Substitutions in a nanobody against a bacterial SH3b domain-containing protein

The target, an SH3b domain-containing protein from Gammaproteobacteria: MMVKLKYMKTLLSIALFCSVAPLLHAEDCVKLEEKAEQKEVQIIPRWGMKVIAPTRVYFHSAPSNACKIRDLFMIKTDHITAYSTYDDGQEQWVSIMYFSKRLGDTVQGWSKLKDFEYTGTMSGL

The starting binder, a nanobody of 115 residues: QLQLVESGGGLVQAGGSMRLSCAASRNVIGLNVGWHRQAPGKQRELVAKIFGDITYYADSVKGRFTISRDNTKNTVYLQMNSLKVEDTAVYYCAAKIRILQETYWGQGTQVTVSS

The two are predicted to dock like this:
Amino acid sequence: MMVKLKYMKTLLSIALFCSVAPLLHAEDCVKLEEKAEQKEVQIIPRWGMKVIAPTRVYFHSAPSNACKIRDLFMIKTDHITAYSTYDDGQEQWVSIMYFSKRLGDTVQGWSKLKDFEYTGTMSGL
Amino acid sequence: QLQLVESGGGLVQAGGSMRLSCAASRNVIGLNVGWHRQAPGKQRELVAKIFGDITYYADSVKGRFTISRDNTKNTVYLQMNSLKVEDTAVYYCAAKIRILQETYWGQGTQVTVSS
């Protein structure tokens, strides 16, 4: 019984090795952001949307899970302006602008469209 | 309108260090900010970018250059270590505002690395 517990602690140490992969994906994010800018579908007129996901919704520097920006996120009921979409072949990404009360400024980036609910059409652009 | 002003360029000996600054007229934390360089007779190339906690470095500078940000001063830095003669160029700060689909450039600062 004690031997099984020690073995389980050793297996937990192996899980730390998987943290290396995100660095390689982060370097690819510049190329993906350029591709997405060329292929994105504009939302005209722009949409207002609110966060409906029950957990934090992160910004991404490009429309991929590998491009998550860990220090920039929204929470349920936060409101955003959406101005384009990108289809990665598996799901829809949305390009958004968000005023962060925490940061005191606007943030732009990509998030998954499914984490938002449409709330109305925005007047300018 | 976003204004970017570079400073900190000059003459430095090979193997030396230099820090460039890019002062912005507004907050930089939510902006995708990059450093580019143009050597004589060459095309302008991306050197480094910063957006949130995501950074990018060109292969030619990786491990030698560090991009960073001071949000209280609205300033992005490029720390350049182990400088080579091949790093000689005019260095430009740039930020893209995607909602306007515009890239804003600074005036450039000359970096000259002597052997």

The site on the target combined acidic residues (E33 and E37 on a helix, E40 in a loop) with strands carrying Y83, M97, W110 and the stretch from D105 to Q108. Loops supplied L103 and the segment from C67 to L72. The starting binder placed its first binding loop, CDR1, by target L103 and D105, its CDR2 by target I69 and R70, and its CDR3 across the glutamates and strands.

All structures and binding outcomes described here were computed, not measured. Numbering runs sequentially along each chain and follows no antibody scheme.

1. K96→R rendered the binder more potent in predicted binding than the starting design. This CDR3 lysine had formed a salt bridge with target E37, and arginine kept it. The contacts alone did not explain the gain, though arginine's broad guanidinium group may meet a carboxylate with better geometry. The substitution was carried forward.

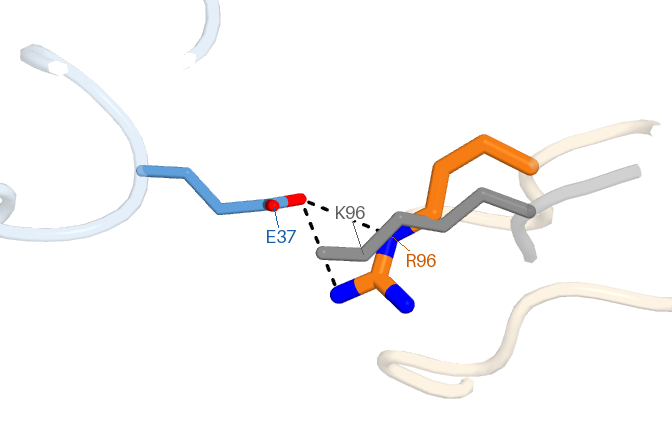
K96→R beside target E37, with the old side chain in gray, the new one in orange and the target in blue. Dashes in these pictures mark polar contacts in a single prediction; the text goes by what most predictions agree on, which may be fewer bonds.

2. With the best design so far as the baseline, G30→M lowered predicted affinity. The CDR1 glycine had only grazed target L72, L103 and T106 through Q108. The candidate could not be placed reliably on the target, so the idea that methionine was too long for this space remained an inference.

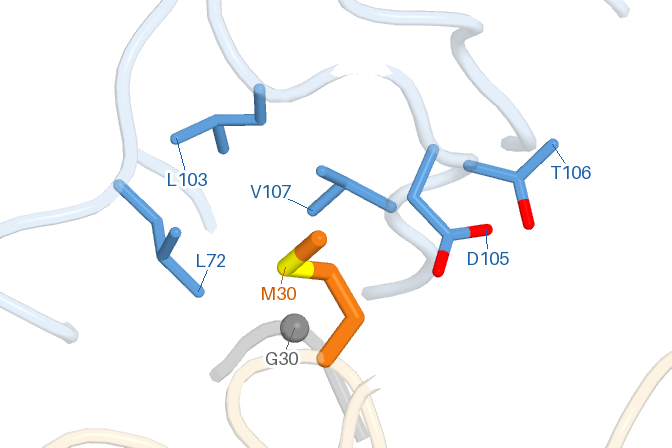
G30→M with target L72, L103, D105, T106 and V107.

3. For R26→G/G30→R, the prediction was a binder far looser than the best design so far. In CDR1, R26 had made a salt bridge with target D105 and a hydrogen bond to the backbone of target T106, while G30 lay near target leucines. No dependable model of the complex emerged. Removing the first arginine, crowding in the second, or both could have been responsible.

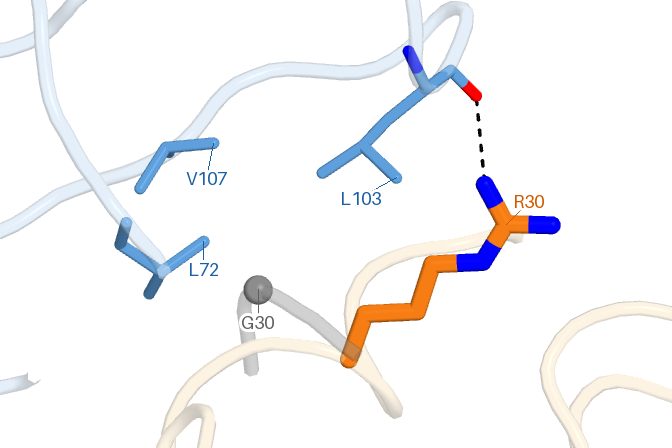
G30→R with target L72, L103 and V107.

4. Here is what I29→L/G52→S did: it sharply lowered predicted affinity. I29 in CDR1 had rested against target L103, and G52 in CDR2 had brushed target I69, D71 and L72. The new binding arrangement was uncertain. Leucine branches differently from isoleucine, and serine restricts a backbone more than glycine does, but neither substitution was tested alone.

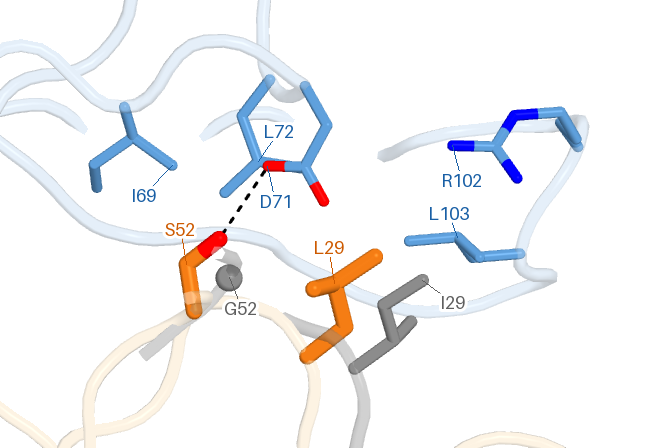
I29→L/G52→S with target I69, D71, L72, R102 and L103.

5. G30→V rendered the binder far more potent in predicted binding. Where glycine had hardly reached the surface, valine packed against target D105. Binder N27 gained a hydrogen bond to that aspartate and binder K49 met target V30, although binder I54 left target I69. A short, branched side chain plausibly filled a space that suited the longer methionine poorly. It was kept alongside K96→R.

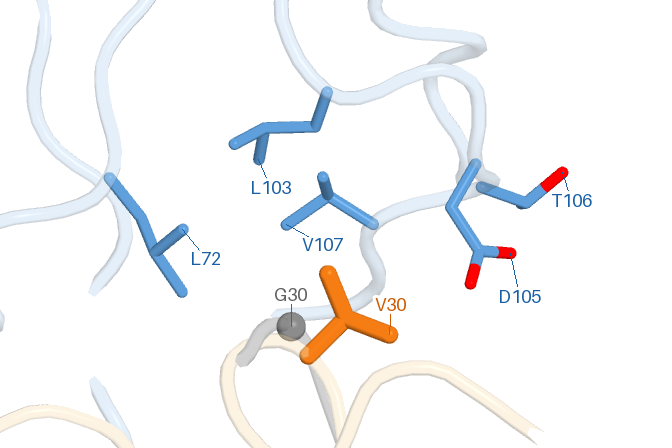
G30→V with target L72, L103, D105, T106 and V107.

6. Against the best design so far, Y56→I greatly lowered computed affinity. The CDR2 tyrosine had lain against target E27 and V30, and isoleucine touched both, plus target A26. Elsewhere, binder K49 lost its salt bridge to target E33 and binder I54 lost contact with target K68. The flat aromatic ring may have helped hold CDR2 in position for those interactions.

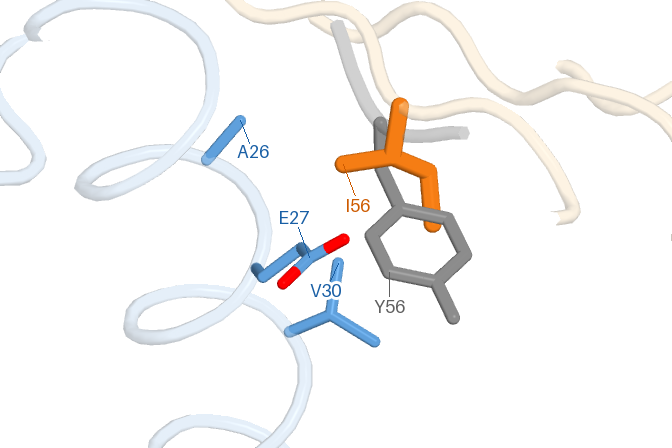
Y56→I with target A26, E27 and V30.

7. N32→P/F51→Y gave a binder expected to be looser than the best design so far. Proline in CDR1 gave up the hydrogen bond from N32 to target E33. Tyrosine in CDR2 kept phenylalanine's contacts with target S61 and I69, added target L72 and Q108, and hydrogen-bonded to the latter's backbone. Binder N27 also lost its hydrogen bond to target D105, so the losses in CDR1 may have outweighed the gains.

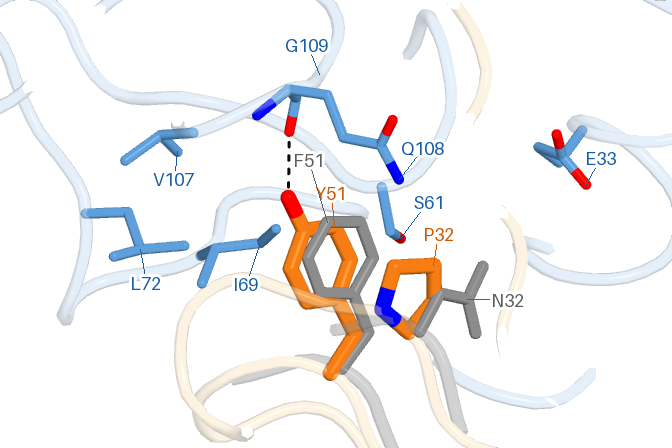
N32→P/F51→Y with target residues including E33, S61, I69, L72 and Q108.

8. As for R98→T, it left predicted affinity about unchanged. The CDR3 arginine had formed a salt bridge with target E40, hydrogen-bonded to target S95 and leaned on target W110. Threonine instead touched target E37, and both its backbone and that of binder R96 bonded to target Q108. The exchange appeared roughly even, and R98 stayed.

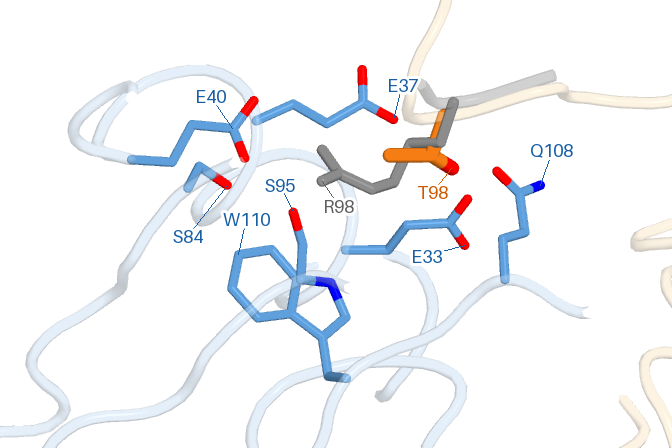
R98→T with target residues including E37, E40, S95, Q108 and W110.

9. V33→I rendered the binder neither more nor less potent in predicted binding. Neither side chain at this CDR1 position made lasting contact with the target, which probably explains why an extra carbon mattered little. Binder V30 picked up target V107, while binder K49 lost its packing with target V30. The substitution was not kept.

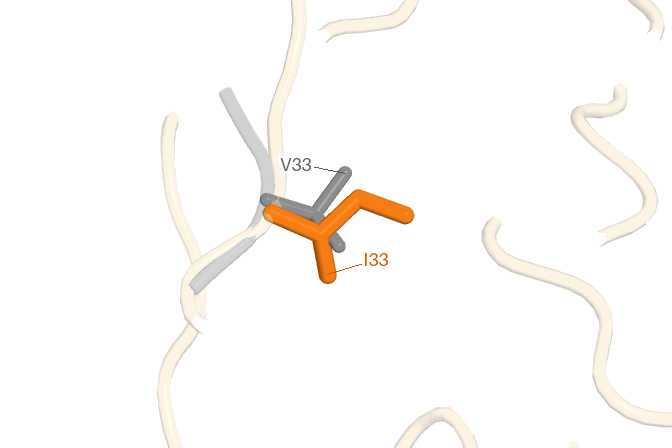
V33→I, with no target residue close enough to be drawn.

10. Relative to the best design so far, I99→R lowered modelled affinity. The CDR3 isoleucine had packed against target Y83 and Q108. Arginine kept the backbone hydrogen bond to target Q108 but shifted onto target M97, and binder N32 and K49 both lost their links to target E33. A long, charged side chain may have been a poor match for this largely nonpolar patch.

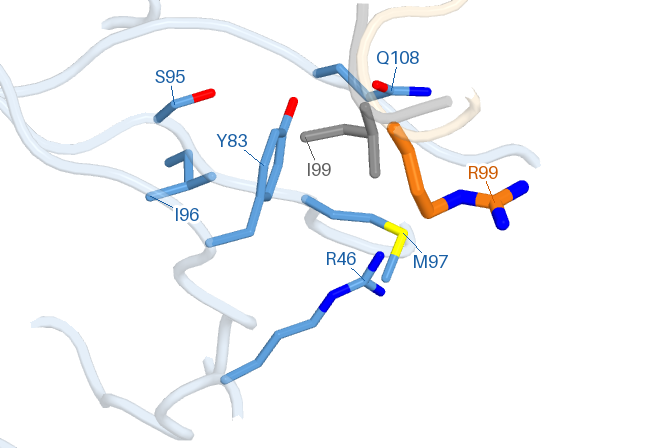
I99→R with target residues including R46, Y83, M97 and Q108.

11. For D53→L, the computed outcome was a binder far looser than the best design so far. The CDR2 aspartate had sat against target R70 and hydrogen-bonded to its backbone. Leucine's side chain can neither make hydrogen bonds nor complement a positive charge. That was a plausible cause, though the candidate yielded no trustworthy structure to confirm it.

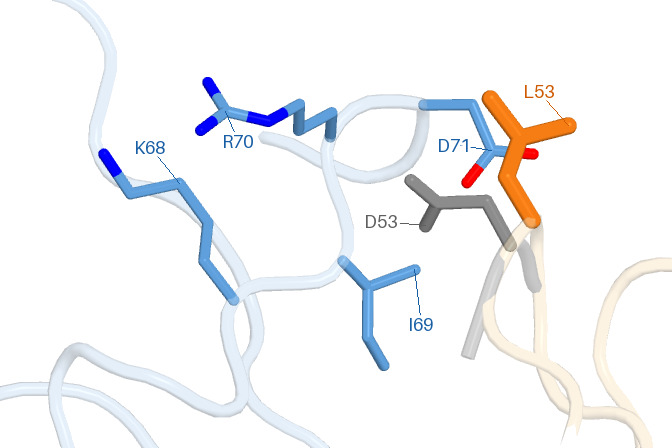
D53→L with target K68, I69, R70 and D71.

12. Here is what D53→R/R98→K did: it steeply lowered predicted affinity. It replaced the aspartate beside target R70 with a like charge, and shortened the CDR3 side chain that had reached target E40, S95 and W110. The new contacts could not be assigned with confidence. The earlier single substitutions made position 53 the likelier cause, but lysine at 98 was not tested alone.

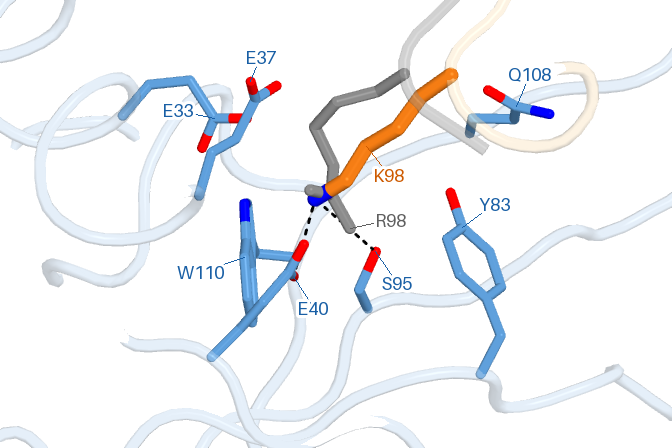
R98→K with target residues including E37, E40, S95, Q108 and W110.

13. N32→R/I99→T rendered the binder less potent in predicted binding. In CDR1, arginine turned a hydrogen bond with target E33 into a salt bridge and reached the backbone of target Q108. In CDR3, threonine preserved isoleucine's contacts with target Y83 and Q108 and added a hydrogen bond to the latter. These contacts looked favorable and did not explain the decline.

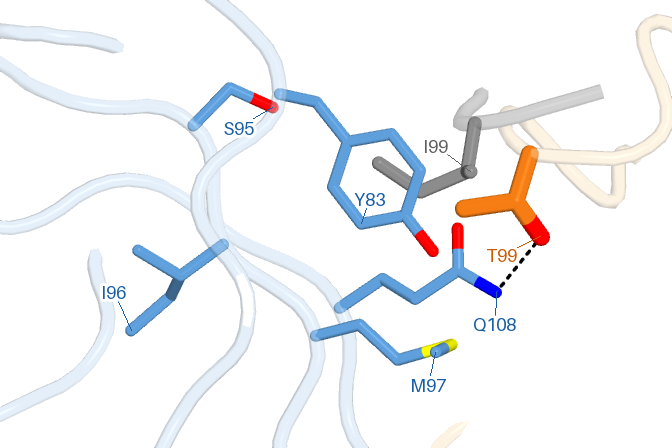
I99→T with target Y83, S95, I96, M97 and Q108.

14. With the best design so far as the baseline, N27→W greatly lowered expected affinity. The CDR1 asparagine had both touched and hydrogen-bonded to target D105. Tryptophan lost that partner and bonded to the backbone of target L103 instead. A small amide apparently suited the aspartate much better than a bulky ring did.

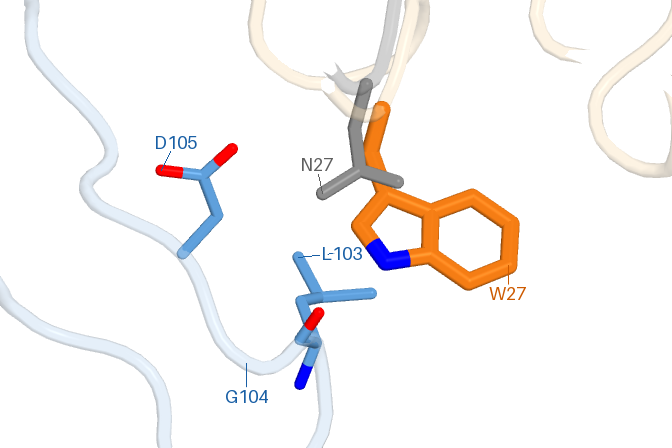
N27→W with target L103, G104 and D105.

15. I99→P/Q101→R gave a binder predicted to be tighter than the best design so far. In CDR3, proline lost the backbone hydrogen bond to target Q108 but packed against target Y83, M97 and Q108. Binder Q101 had had no stable partner, whereas arginine formed a salt bridge with target E40 and a hydrogen bond to the backbone of target E37. Either the nonpolar ring or the added charge could have helped, and both were carried forward.

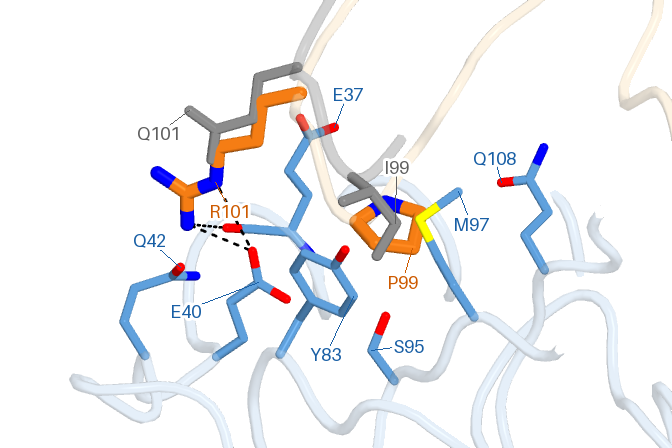
I99→P/Q101→R with target residues including E37, E40, Y83, M97 and Q108.

16. As for R26→N/V30→R, it sharply lowered computed affinity. Asparagine lost the links from binder R26 to target D105 and T106. Arginine at 30 touched target L103 in place of valine's contacts with target D105, T106 and V107, and binder N27 also let go of target D105. Together the substitutions seemed to pull CDR1 off this strand, though their shares could not be separated.

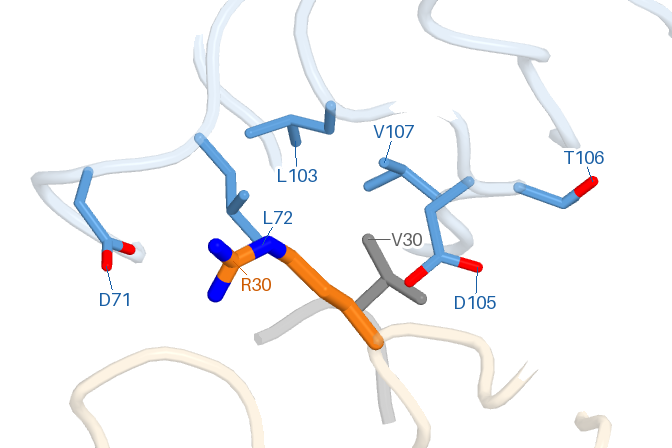
V30→R with target D71, L72, L103, D105, T106 and V107.

17. R101→G rendered the binder far less potent in predicted binding. Glycine kept neither the salt bridge to target E40 nor the hydrogen bond to the backbone of target E37, and binder F51, R96 and P99 all lost contacts with target Q108. This single substitution showed that the CDR3 arginine mattered in this design, perhaps also by steadying the loop. Whether P99 helped on its own remained open.

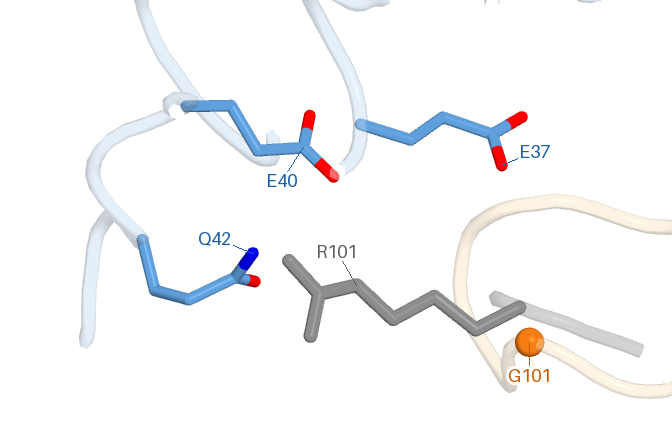
R101→G with target E37, E40 and Q42.

18. In the best design so far, now carrying P99 and R101, R98→T kept predicted affinity near baseline. Threonine gave up arginine's contacts with target E40, S95 and W110, retained the backbone hydrogen bond to target Q108, and both touched and hydrogen-bonded to target E37. Binder R101 gained packing against target E40, which may have helped compensate. R98 was again retained.

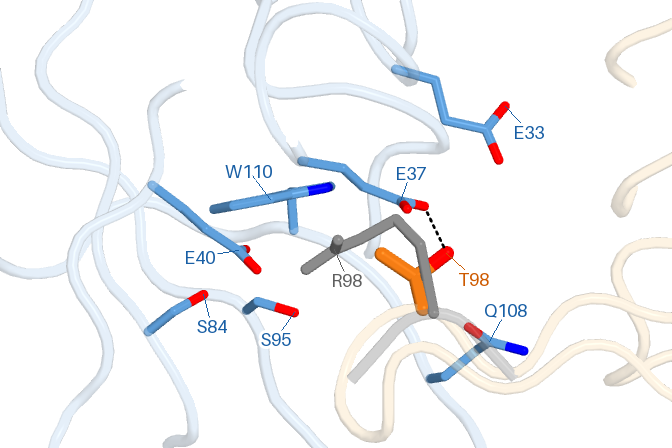
R98→T with target residues including E37, E40, S95, Q108 and W110.

The best design overall was candidate 15, which carried G30→V/K96→R/I99→P/Q101→R. Its interface was modelled with confidence, and it was predicted to bind far better than the start.

Its sequence: QLQLVESGGGLVQAGGSMRLSCAASRNVIVLNVGWHRQAPGKQRELVAKIFGDITYYADSVKGRFTISRDNTKNTVYLQMNSLKVEDTAVYYCAARIRPLRETYWGQGTQVTVSS

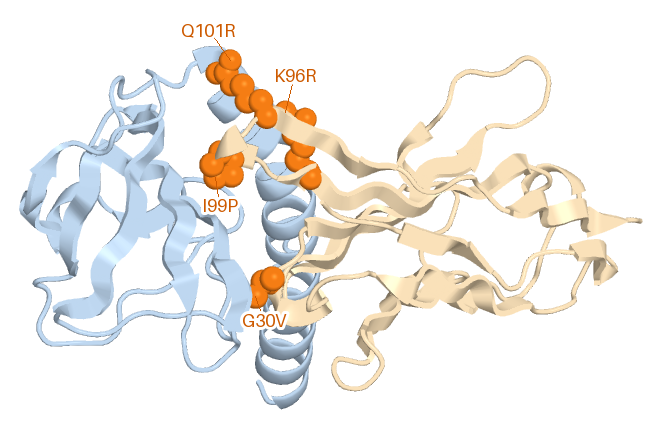
The whole final complex, with the target in pale blue, the binder in pale orange and the side chains that differ from the start as orange spheres.

For this target, the predictions favor positive charge in CDR3 facing the glutamates: arginine at binder position 96 for target E37, and arginine at 101 for target E40. Binder N32 and K49 engaged target E33 nearby. The patch at target Y83 and M97 appears to prefer nonpolar side chains, supplied by binder P99 and L100. Binder position 98 accepted either arginine or threonine, and position 33 either valine or isoleucine.

In CDR1, the predictions favor a close fit to the target strand from D105 to V107, with a compact valine at binder position 30, a hydrogen-bonding asparagine at 27 and probably arginine at 26, which was only ever changed together with position 30. In CDR2, they favor aspartate at 53 against target R70 and tyrosine at 56 against target V30, with binder F51 covering target S61 and I69.

The predictions argue against long side chains at binder position 30, a bulky ring at 27, leucine or a positive charge at 53, isoleucine at 56, arginine at 99 and removal of the side chain at 101. They also caution against judging a substitution by its new contacts alone, since several candidates gained hydrogen bonds and were still expected to bind less well.